# Side-chain swaps in a nanobody against a Stentor ubiquitin-like domain

Target, a ubiquitin-like domain-containing protein from Stentor coeruleus: MEIRIQPSEYFMSDPFTISVPYTETLENTFYTITLTLNNYQVKEMNLFYKGRKLGPMNAKLNTFGLSDGETVELRKASSSCCVLI

Starting nanobody (VHH), the binder: QVQLVESGGGLVQAGGSLRLSCVVSGSTFGVIGVGWYRQAPGKQRELVAAISDDDITIYVDSVKGRFTISKDNAKKTVYLQMNSLKPEDTADYFCNLKRKGEVIRSVWGQGTQVTVSS

The predicted pose of the binder on its target:
Amino acid sequence: MEIRIQPSEYFMSDPFTISVPYTETLENTFYTITLTLNNYQVKEMNLFYKGRKLGPMNAKLNTFGLSDGETVELRKASSSCCVLI
Amino acid sequence: QVQLVESGGGLVQAGGSLRLSCVVSGSTFGVIGVGWYRQAPGKQRELVAAISDDDITIYVDSVKGRFTISKDNAKKTVYLQMNSLKPEDTADYFCNLKRKGEVIRSVWGQGTQVTVSS
């Protein structure tokens, strides 16, 4: 399954395509993205599909309704939890 | 501990070919993948190509169709085949291994120089 990644401006990257299995986990998908985006950690990343944040990290990509050729947005994750303070 | 040793650099005429090798020694626990980076004088180190532990390959546009990244798991070696070399490819070439952990960590090799004369 090929997925087009559309990074936000924070990542200072053009869009790119990754090829991953349908059963790949969200977590491993983030690790694959880090090979392109050298200076970033998985915890700095969220993926959005049709405006919805993908999760949890152990979920398989096929549970999100993704299909071949779909575009997902890569957005900056908060470095701290927003629930406290 | 993991160590990386690059080899295969040298002086080559434009249009020529070189094959870089990156030998990985030590533990391969948590490896995400290995990438080749290059740094020309006065510039930042930039990605050239990468290969994931699952054999996913990534190329920057400037080398796509000219460079091929591959690996041999038995030899713990990652290769960069560079064809149709241009003077713009002149740089110090480094391999980089990324590992999972509490944070993603990189291990760098020492580098191997590639010089492409016109």

The binder initially faced a target helix bearing Tyr31, Thr32, Leu35 and Thr36. Its Ile32, Ala50 and Lys98 gathered around target Leu35, while its Tyr37 and Lys98 hydrogen-bonded to target Asn38 in the following loop. Numbering is sequential along each chain, not by an antibody scheme.

All structures and effects on binding were computed, not measured. Each variant carried two swaps in the binder and was compared with the incumbent, the best design up to that point.

## Gly33Asn and Ile58Gly

Gly33Asn in CDR1 with Ile58Gly in CDR2 was predicted to destabilize the complex greatly. Both original residues had lightly touched target Leu35, and the variant had no reliable placement. Asparagine may have crowded the site, or glycine may have loosened CDR2.

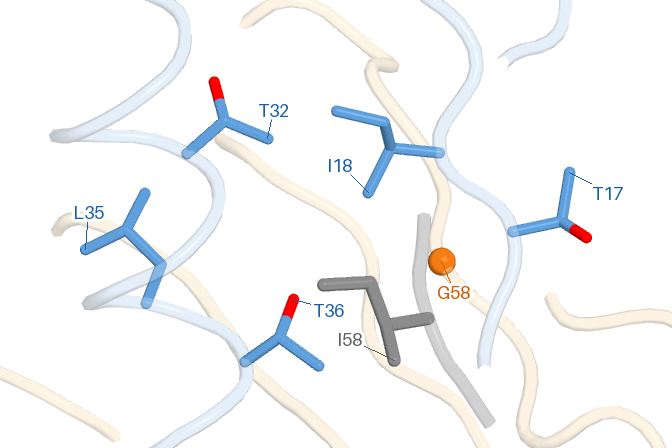
Ile58Gly near target Thr32, Leu35 and Thr36, with the old side chain gray, the new one orange and target residues blue. Each close-up shows one of several predicted models, with close polar atoms joined by dashes; the text follows the consensus of the predictions, so the two can differ.

## Ser52Lys and Ile58Val

The CDR2 swaps Ser52Lys and Ile58Val were predicted to stabilize the complex, and this variant became the incumbent. Ser52 had only grazed target Leu35. The longer, positive lysine packed against it, formed a salt bridge with target Glu24, and hydrogen-bonded to Thr32 and the Asn28 backbone. Val58 remained peripheral, and a few packing contacts elsewhere disappeared. Lysine's reach was a plausible source of the gain, though neither swap was tested alone.

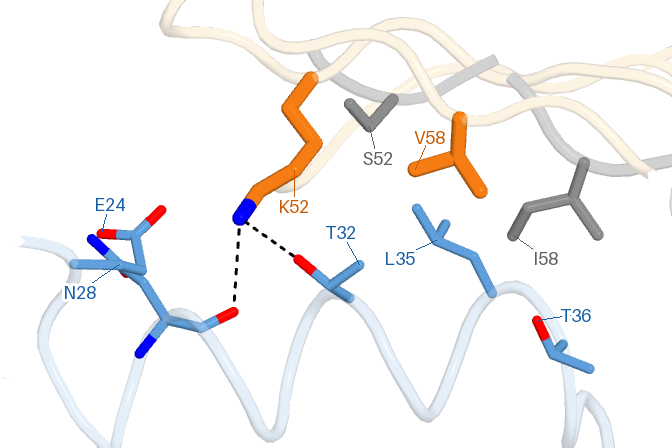
Ser52Lys and Ile58Val with target Glu24, Asn28, Thr32, Leu35 and Thr36.

## Lys52Thr and Ile104Arg

A large destabilization was predicted for Lys52Thr with Ile104Arg in CDR3. No dependable pose emerged. Threonine was probably too short to replace the lysine's polar contacts, while arginine put a charge where isoleucine had packed against target Tyr31, Thr34 and Val42.

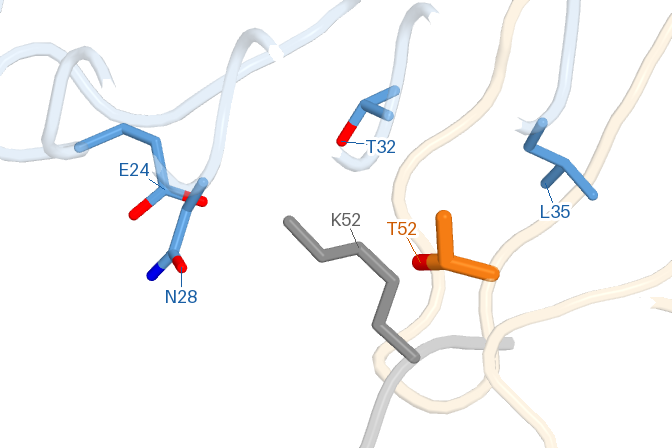
Lys52Thr beside target Glu24, Asn28, Thr32 and Leu35.

## Asp54Ser and Lys100Arg

Combining Asp54Ser in CDR2 with Lys100Arg in CDR3 was predicted to destabilize the complex severely. Asp54 had sat near the like-charged target Glu24, and Lys100 had rested on target Tyr31. Removing a repulsion while conserving a positive charge would seem benign, so the old contacts did not explain why the variant lacked a credible pose.

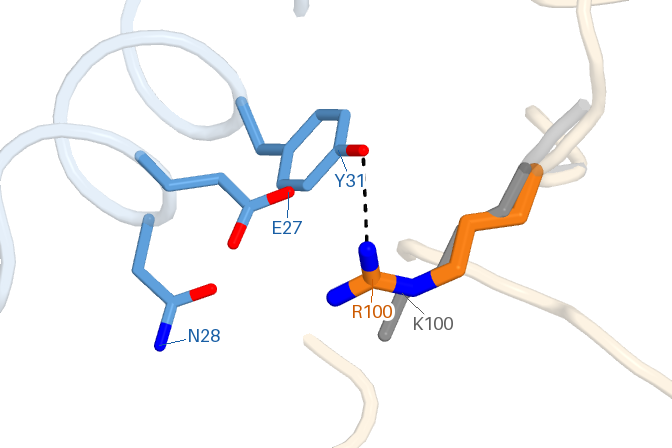
Lys100Arg near target Glu27, Asn28 and Tyr31.

## Lys52Asn and Ser106Tyr

Lys52Asn, paired with Ser106Tyr in CDR3, was predicted to be strongly destabilizing. The binder could not be placed reliably. Like threonine, asparagine lacks lysine's length and charge, and tyrosine added bulk where serine had just brushed target Asn38. Either could have been responsible.

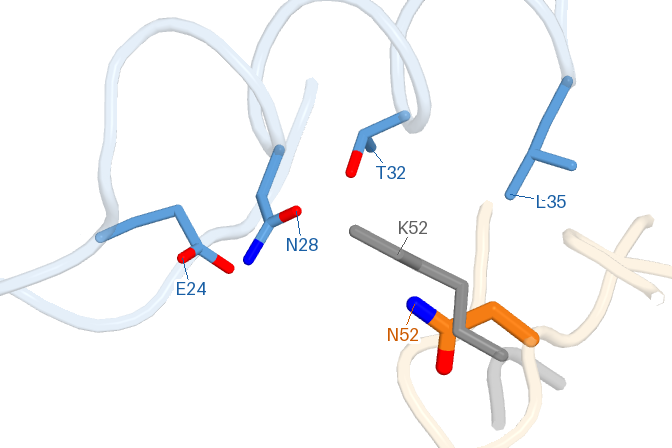
Lys52Asn with target Glu24, Asn28, Thr32 and Leu35.

## Val103Pro and Ile104Val

The adjacent CDR3 swaps Val103Pro and Ile104Val were predicted to stabilize the complex and were carried forward. Pro103 packed on target Gln41 as valine had. Val104 kept the target Tyr31 contact and the backbone hydrogen bond to Gln41, but no longer packed against Thr34 or Val42.

Elsewhere, binder Ile32 regained target Leu35. Lys52 lost its salt bridge while gaining packing on target Thr32 and a hydrogen bond to the Ser19 backbone, so that ion pair seemed dispensable. Proline may have helped by stiffening the loop.

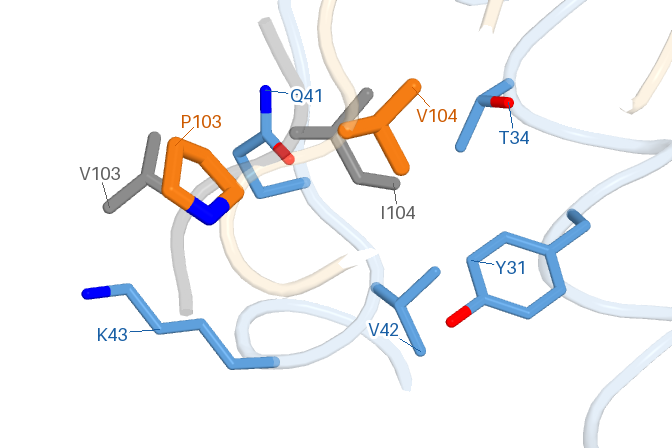
Val103Pro and Ile104Val near target Tyr31, Thr34, Gln41, Val42 and Lys43.

## Ile32Met and Val104Arg

With Ile32Met in CDR1 and Val104Arg, the predicted stability of the complex fell sharply. Both original residues had packed on target Tyr31, and the variant's position was uncertain. Arginine at 104 had now accompanied two large losses, suggesting a poor fit for a long, charged side chain, although it was never isolated.

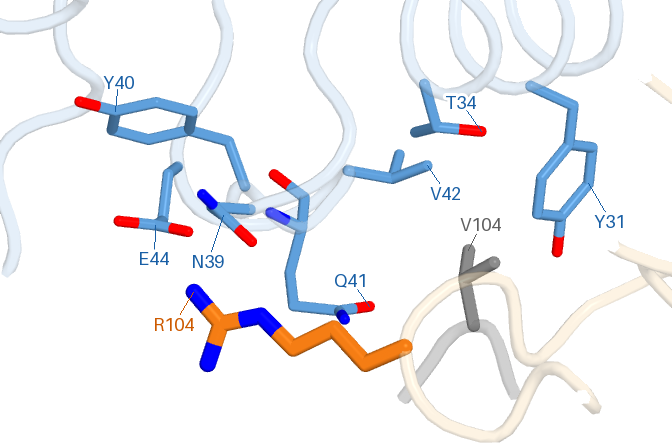
Val104Arg, with the variant laid onto the earlier pose, near target Tyr31, Thr34, Gln41 and Val42.

## Ile32Phe and Gly101Val

Ile32Phe with Gly101Val in CDR3 was predicted to destabilize the complex. Phenylalanine retained target Tyr31 and Leu35 and added Thr32, while Val101 preserved glycine's backbone hydrogen bond to Tyr31. Packing on target Gln41 passed from binder Pro103 to Val104, and binder Ile56 lost target Val20. The larger side chains may have nudged the neighboring loops.

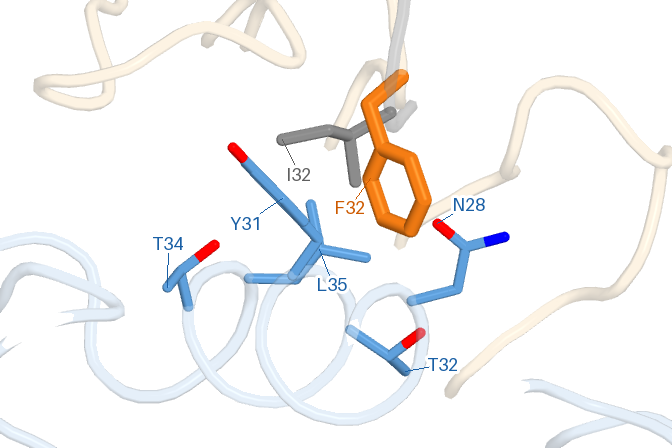
Ile32Phe among target Asn28, Tyr31, Thr32, Thr34 and Leu35.

## Lys100Gly and Ser106Ile

Two CDR3 swaps, Lys100Gly and Ser106Ile, were predicted to destabilize the complex substantially. Lys100 had hydrogen-bonded to target Asn28 and packed on Tyr31, whereas glycine made no consistent contact. The pose shifted, and binder Gly101 lost its bond to target Tyr31. Ile106 packed on target Asn38 and binder Thr57 formed a backbone bond with target Ser19, but these gains apparently could not offset the loosened grip on the helix.

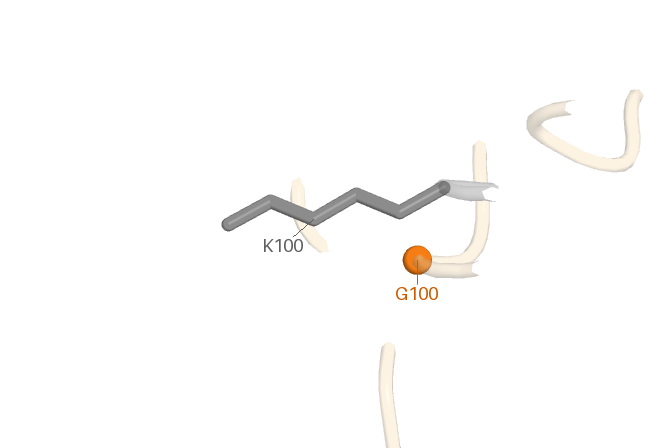
Lys100Gly, with the old binder laid onto the new pose and no target residue near enough to draw.

## Ile32Lys and Pro103Ala

For Ile32Lys with Pro103Ala, the prediction was a major destabilization. No trustworthy pose remained. Lysine brought a charge to the position that had packed on target Tyr31 and Leu35, a probably unfavorable setting, while alanine removed the proline ring that had rested on target Gln41.

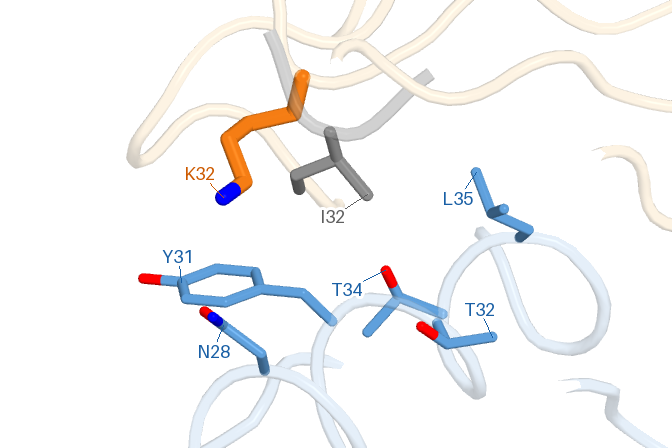
Ile32Lys near target Tyr31, Thr32, Thr34 and Leu35.

## Lys98Leu and Ser106Asn

Lys98Leu and Ser106Asn, both in CDR3, were predicted to destabilize the complex heavily. Lys98 had packed on target Thr34 and Leu35 and hydrogen-bonded to Asn38, which Ser106 only skimmed. Leucine offers hydrocarbon but no side-chain hydrogen bond, which may help explain why the variant found no settled position.

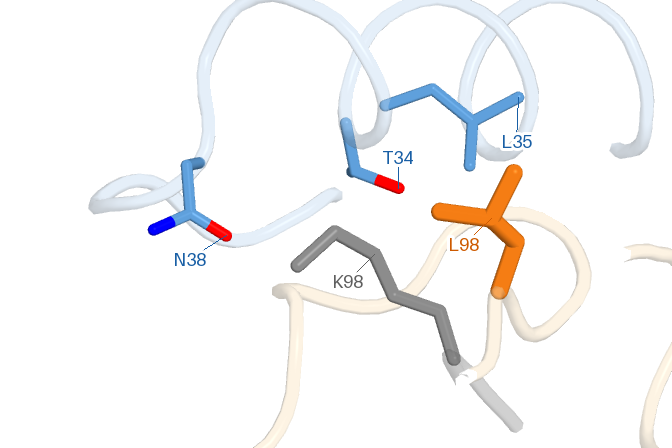
Lys98Leu, with the variant laid onto the earlier pose, beside target Thr34, Leu35 and Asn38.

## Ile32Leu and Glu102Asp

Ile32Leu with Glu102Asp in CDR3 was predicted to leave the complex far less stable. Ile32 had contacted target Tyr31 and Leu35, while Glu102 had made only glancing contact with target Lys43. Both swaps were conservative, and these contacts gave no clear reason for the absence of a reliable pose.

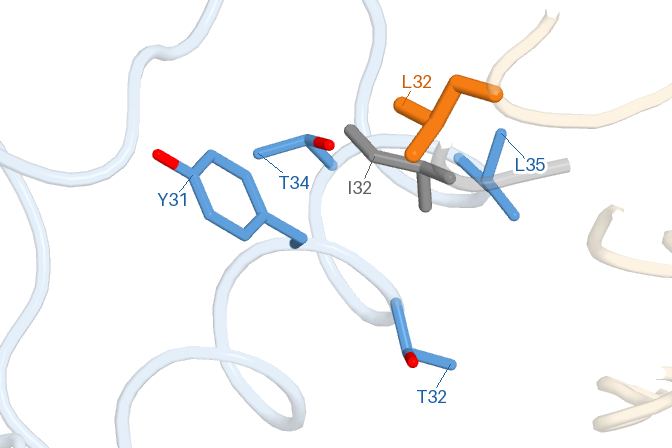
Ile32Leu with target Tyr31, Thr32, Thr34 and Leu35.

## Ile56Tyr and Glu102Gln

A pronounced destabilization was predicted when Ile56Tyr in CDR2 was joined to Glu102Gln. The binder adopted a different pose. Ile56 had lain against target Ser19, Val20 and Pro21, whereas tyrosine hydrogen-bonded to Glu24 and packed on it, Asn28 and Tyr31. Gln102 stayed marginal, near target Gln41 and Lys43. The aromatic ring may have been too large for the original site.

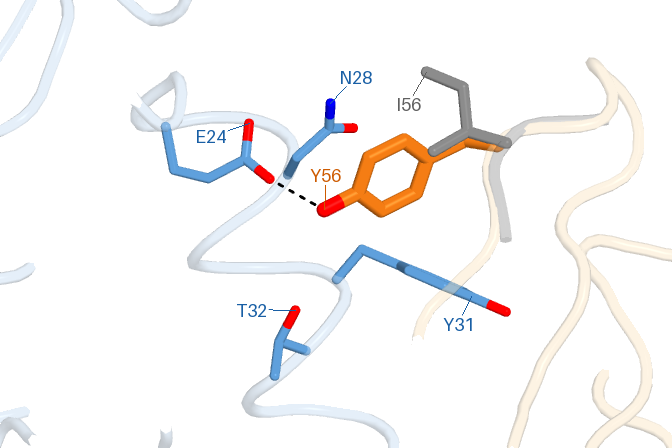
Ile56Tyr, with the old binder laid onto the new pose, near target Glu24, Asn28, Tyr31 and Thr32.

## Lys98Thr and Val104Leu

Lys98Thr together with Val104Leu was predicted to destabilize the complex greatly. The variant could not be positioned with confidence. Threonine probably could not reach target Asn38 as lysine had, and leucine changed the shape presented to target Tyr31. Both replacements of Lys98 thus accompanied large losses, each alongside another swap.

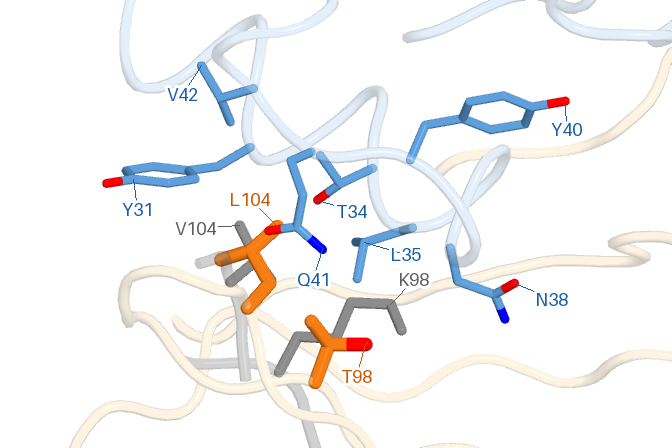
Lys98Thr and Val104Leu near target Tyr31, Thr34, Leu35, Asn38 and Gln41.

## Lys100Arg and Val104Pro

The pairing of Lys100Arg and Val104Pro was predicted to be severely destabilizing. It yielded no credible pose. Proline lacks a backbone NH and restricts the chain, so it could have disrupted the backbone bond from position 104 to target Gln41. Arginine may also have fitted less well than lysine against target Asn28 and Tyr31.

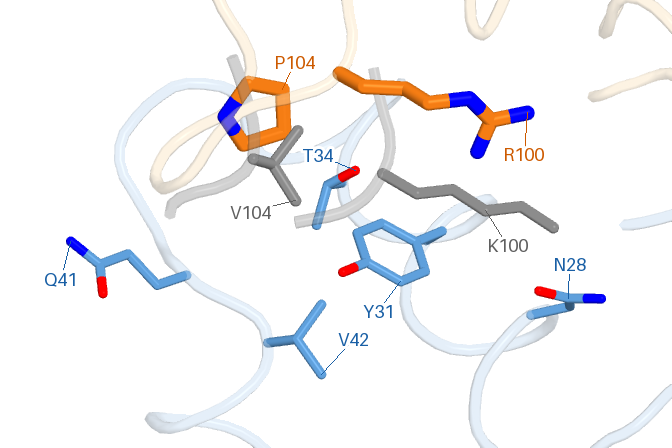
Lys100Arg and Val104Pro with target Asn28, Tyr31, Thr34, Gln41 and Val42.

## Glu102Tyr and Val104Ile

Glu102Tyr with the reversion Val104Ile was predicted to destabilize the complex. Tyrosine replaced a faint contact with target Lys43 by a hydrogen bond to Glu27 and packing on Val42. Isoleucine kept valine's contacts and recovered target Thr34. These added contacts did not account for the loss.

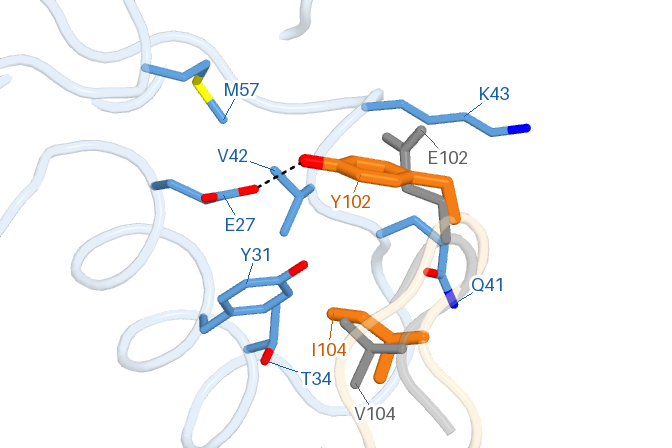
Glu102Tyr and Val104Ile near target Glu27, Tyr31, Thr34, Gln41, Val42 and Lys43.

## Ala50Ile and Ser106Thr

Predicted stability dropped steeply with Ala50Ile in CDR2 and Ser106Thr. Ala50 had packed on target Leu35 and Ser106 had lain at the edge of Asn38, but the variant had no dependable placement. Both new side chains branch next to the backbone, which may have been hard to accommodate.

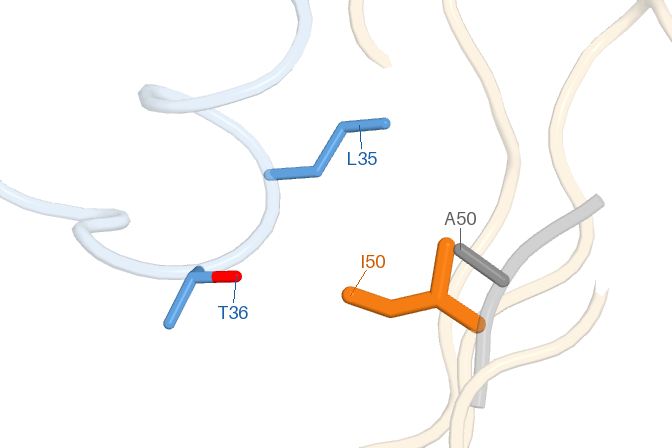
Ala50Ile beside target Leu35 and Thr36.

## Ile32Met and Ala50Leu

Ile32Met with Ala50Leu was predicted to stabilize the complex, making this variant the incumbent. Met32 kept target Tyr31 but released Leu35, against which Leu50 now packed with a larger nonpolar surface than alanine offered. The pose shifted, and binder Tyr37 hydrogen-bonded to target Asn38 and the Thr36 backbone. Binder Lys52 lost its bond to target Ser19. Binder Asp54 moved away from target Glu24, though binder Glu46 approached the like-charged target Asp14.

The two swaps may have complemented each other around target Leu35. Methionine was tolerated here, which cast further suspicion on its earlier partner, Val104Arg.

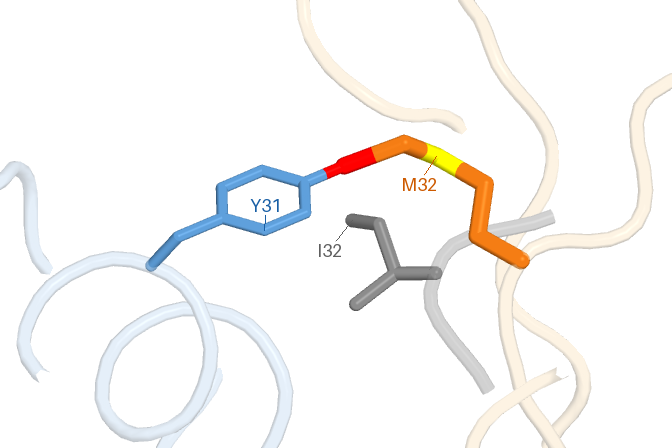
Ile32Met, with the old binder laid onto the new pose, beside target Tyr31.

## Ile56Leu and Val58Ile

The CDR2 swaps Ile56Leu and Val58Ile were predicted to destabilize the complex. Leu56 added target Ser19 and Val20 to the existing Pro21 contact, and Ile58 added Thr32 to Phe16 and Ile18. However, binder Leu50 lost its packing on target Leu35, and Lys52 its packing on target Thr32. The new side chains may have eased CDR2 away from the helix.

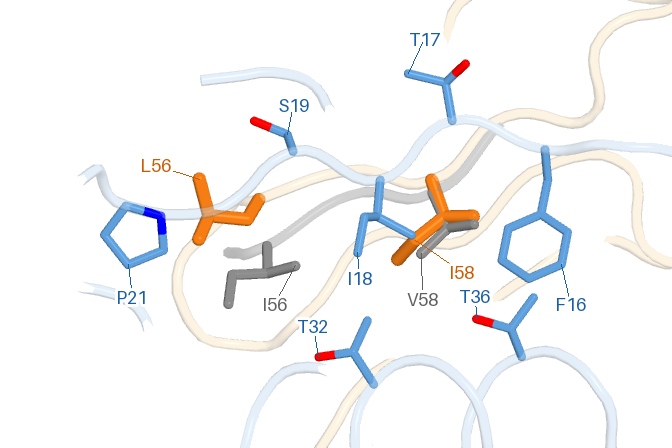
Ile56Leu and Val58Ile near target Phe16, Ile18, Ser19, Pro21 and Thr32.

## The final design

The best design carried Ile32Met, Ala50Leu, Ser52Lys, Ile58Val, Val103Pro and Ile104Val. It was predicted to form a far more stable complex than the starting nanobody, with a confidently modelled interface.

Final sequence: QVQLVESGGGLVQAGGSLRLSCVVSGSTFGVMGVGWYRQAPGKQRELVALIKDDDITVYVDSVKGRFTISKDNAKKTVYLQMNSLKPEDTADYFCNLKRKGEPVRSVWGQGTQVTVSS

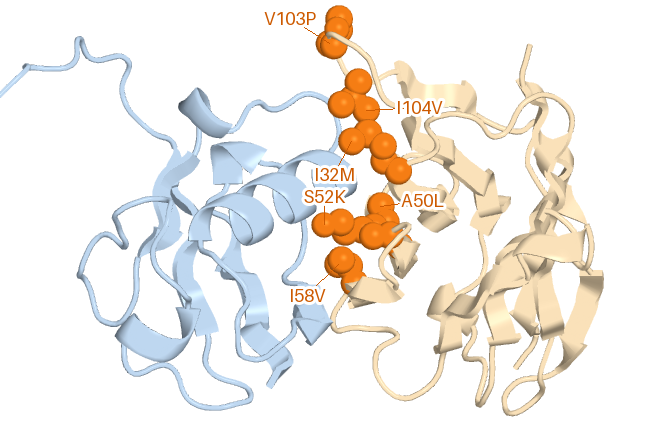
The final complex, with the target pale blue, the binder pale orange and side chains that differ from the start as orange spheres.

## What the predictions favored

On the target helix, the predictions favored flexible or moderately sized nonpolar side chains, with binder Met32 on Tyr31 and Leu50 on Leu35. Binder Lys52 and Lys98 both packed on target Leu35 while their tips hydrogen-bonded, the first to Thr32 and the second to Asn38 and the Leu35 backbone. Binder Tyr37 anchored the helix end.

Along the adjoining target strand, binder Thr57 and Tyr59 made backbone hydrogen bonds with Ser19 and Thr17. Aliphatic side chains suited this surface, with binder Leu47 and Val58 on target Phe16 and Ile56 on Pro21. In the binder framework, Asp61 and Lys64 formed salt bridges with target Arg4 and Glu2, although no swap tested them. Binder Pro103 and Val104 were favored as a pair but were not among the final principal contacts.

The predictions argued against shortening binder Lys52, Lys98 or Lys100, placing charge at 32 or 104, arginine at 100, aromatic bulk at 32 or 56, and replacing Ser106. Because swaps came in pairs, each warning is an inference. Extra contacts at the edges often failed to help, and preserving the fit around target Tyr31 and Leu35 appeared to matter more.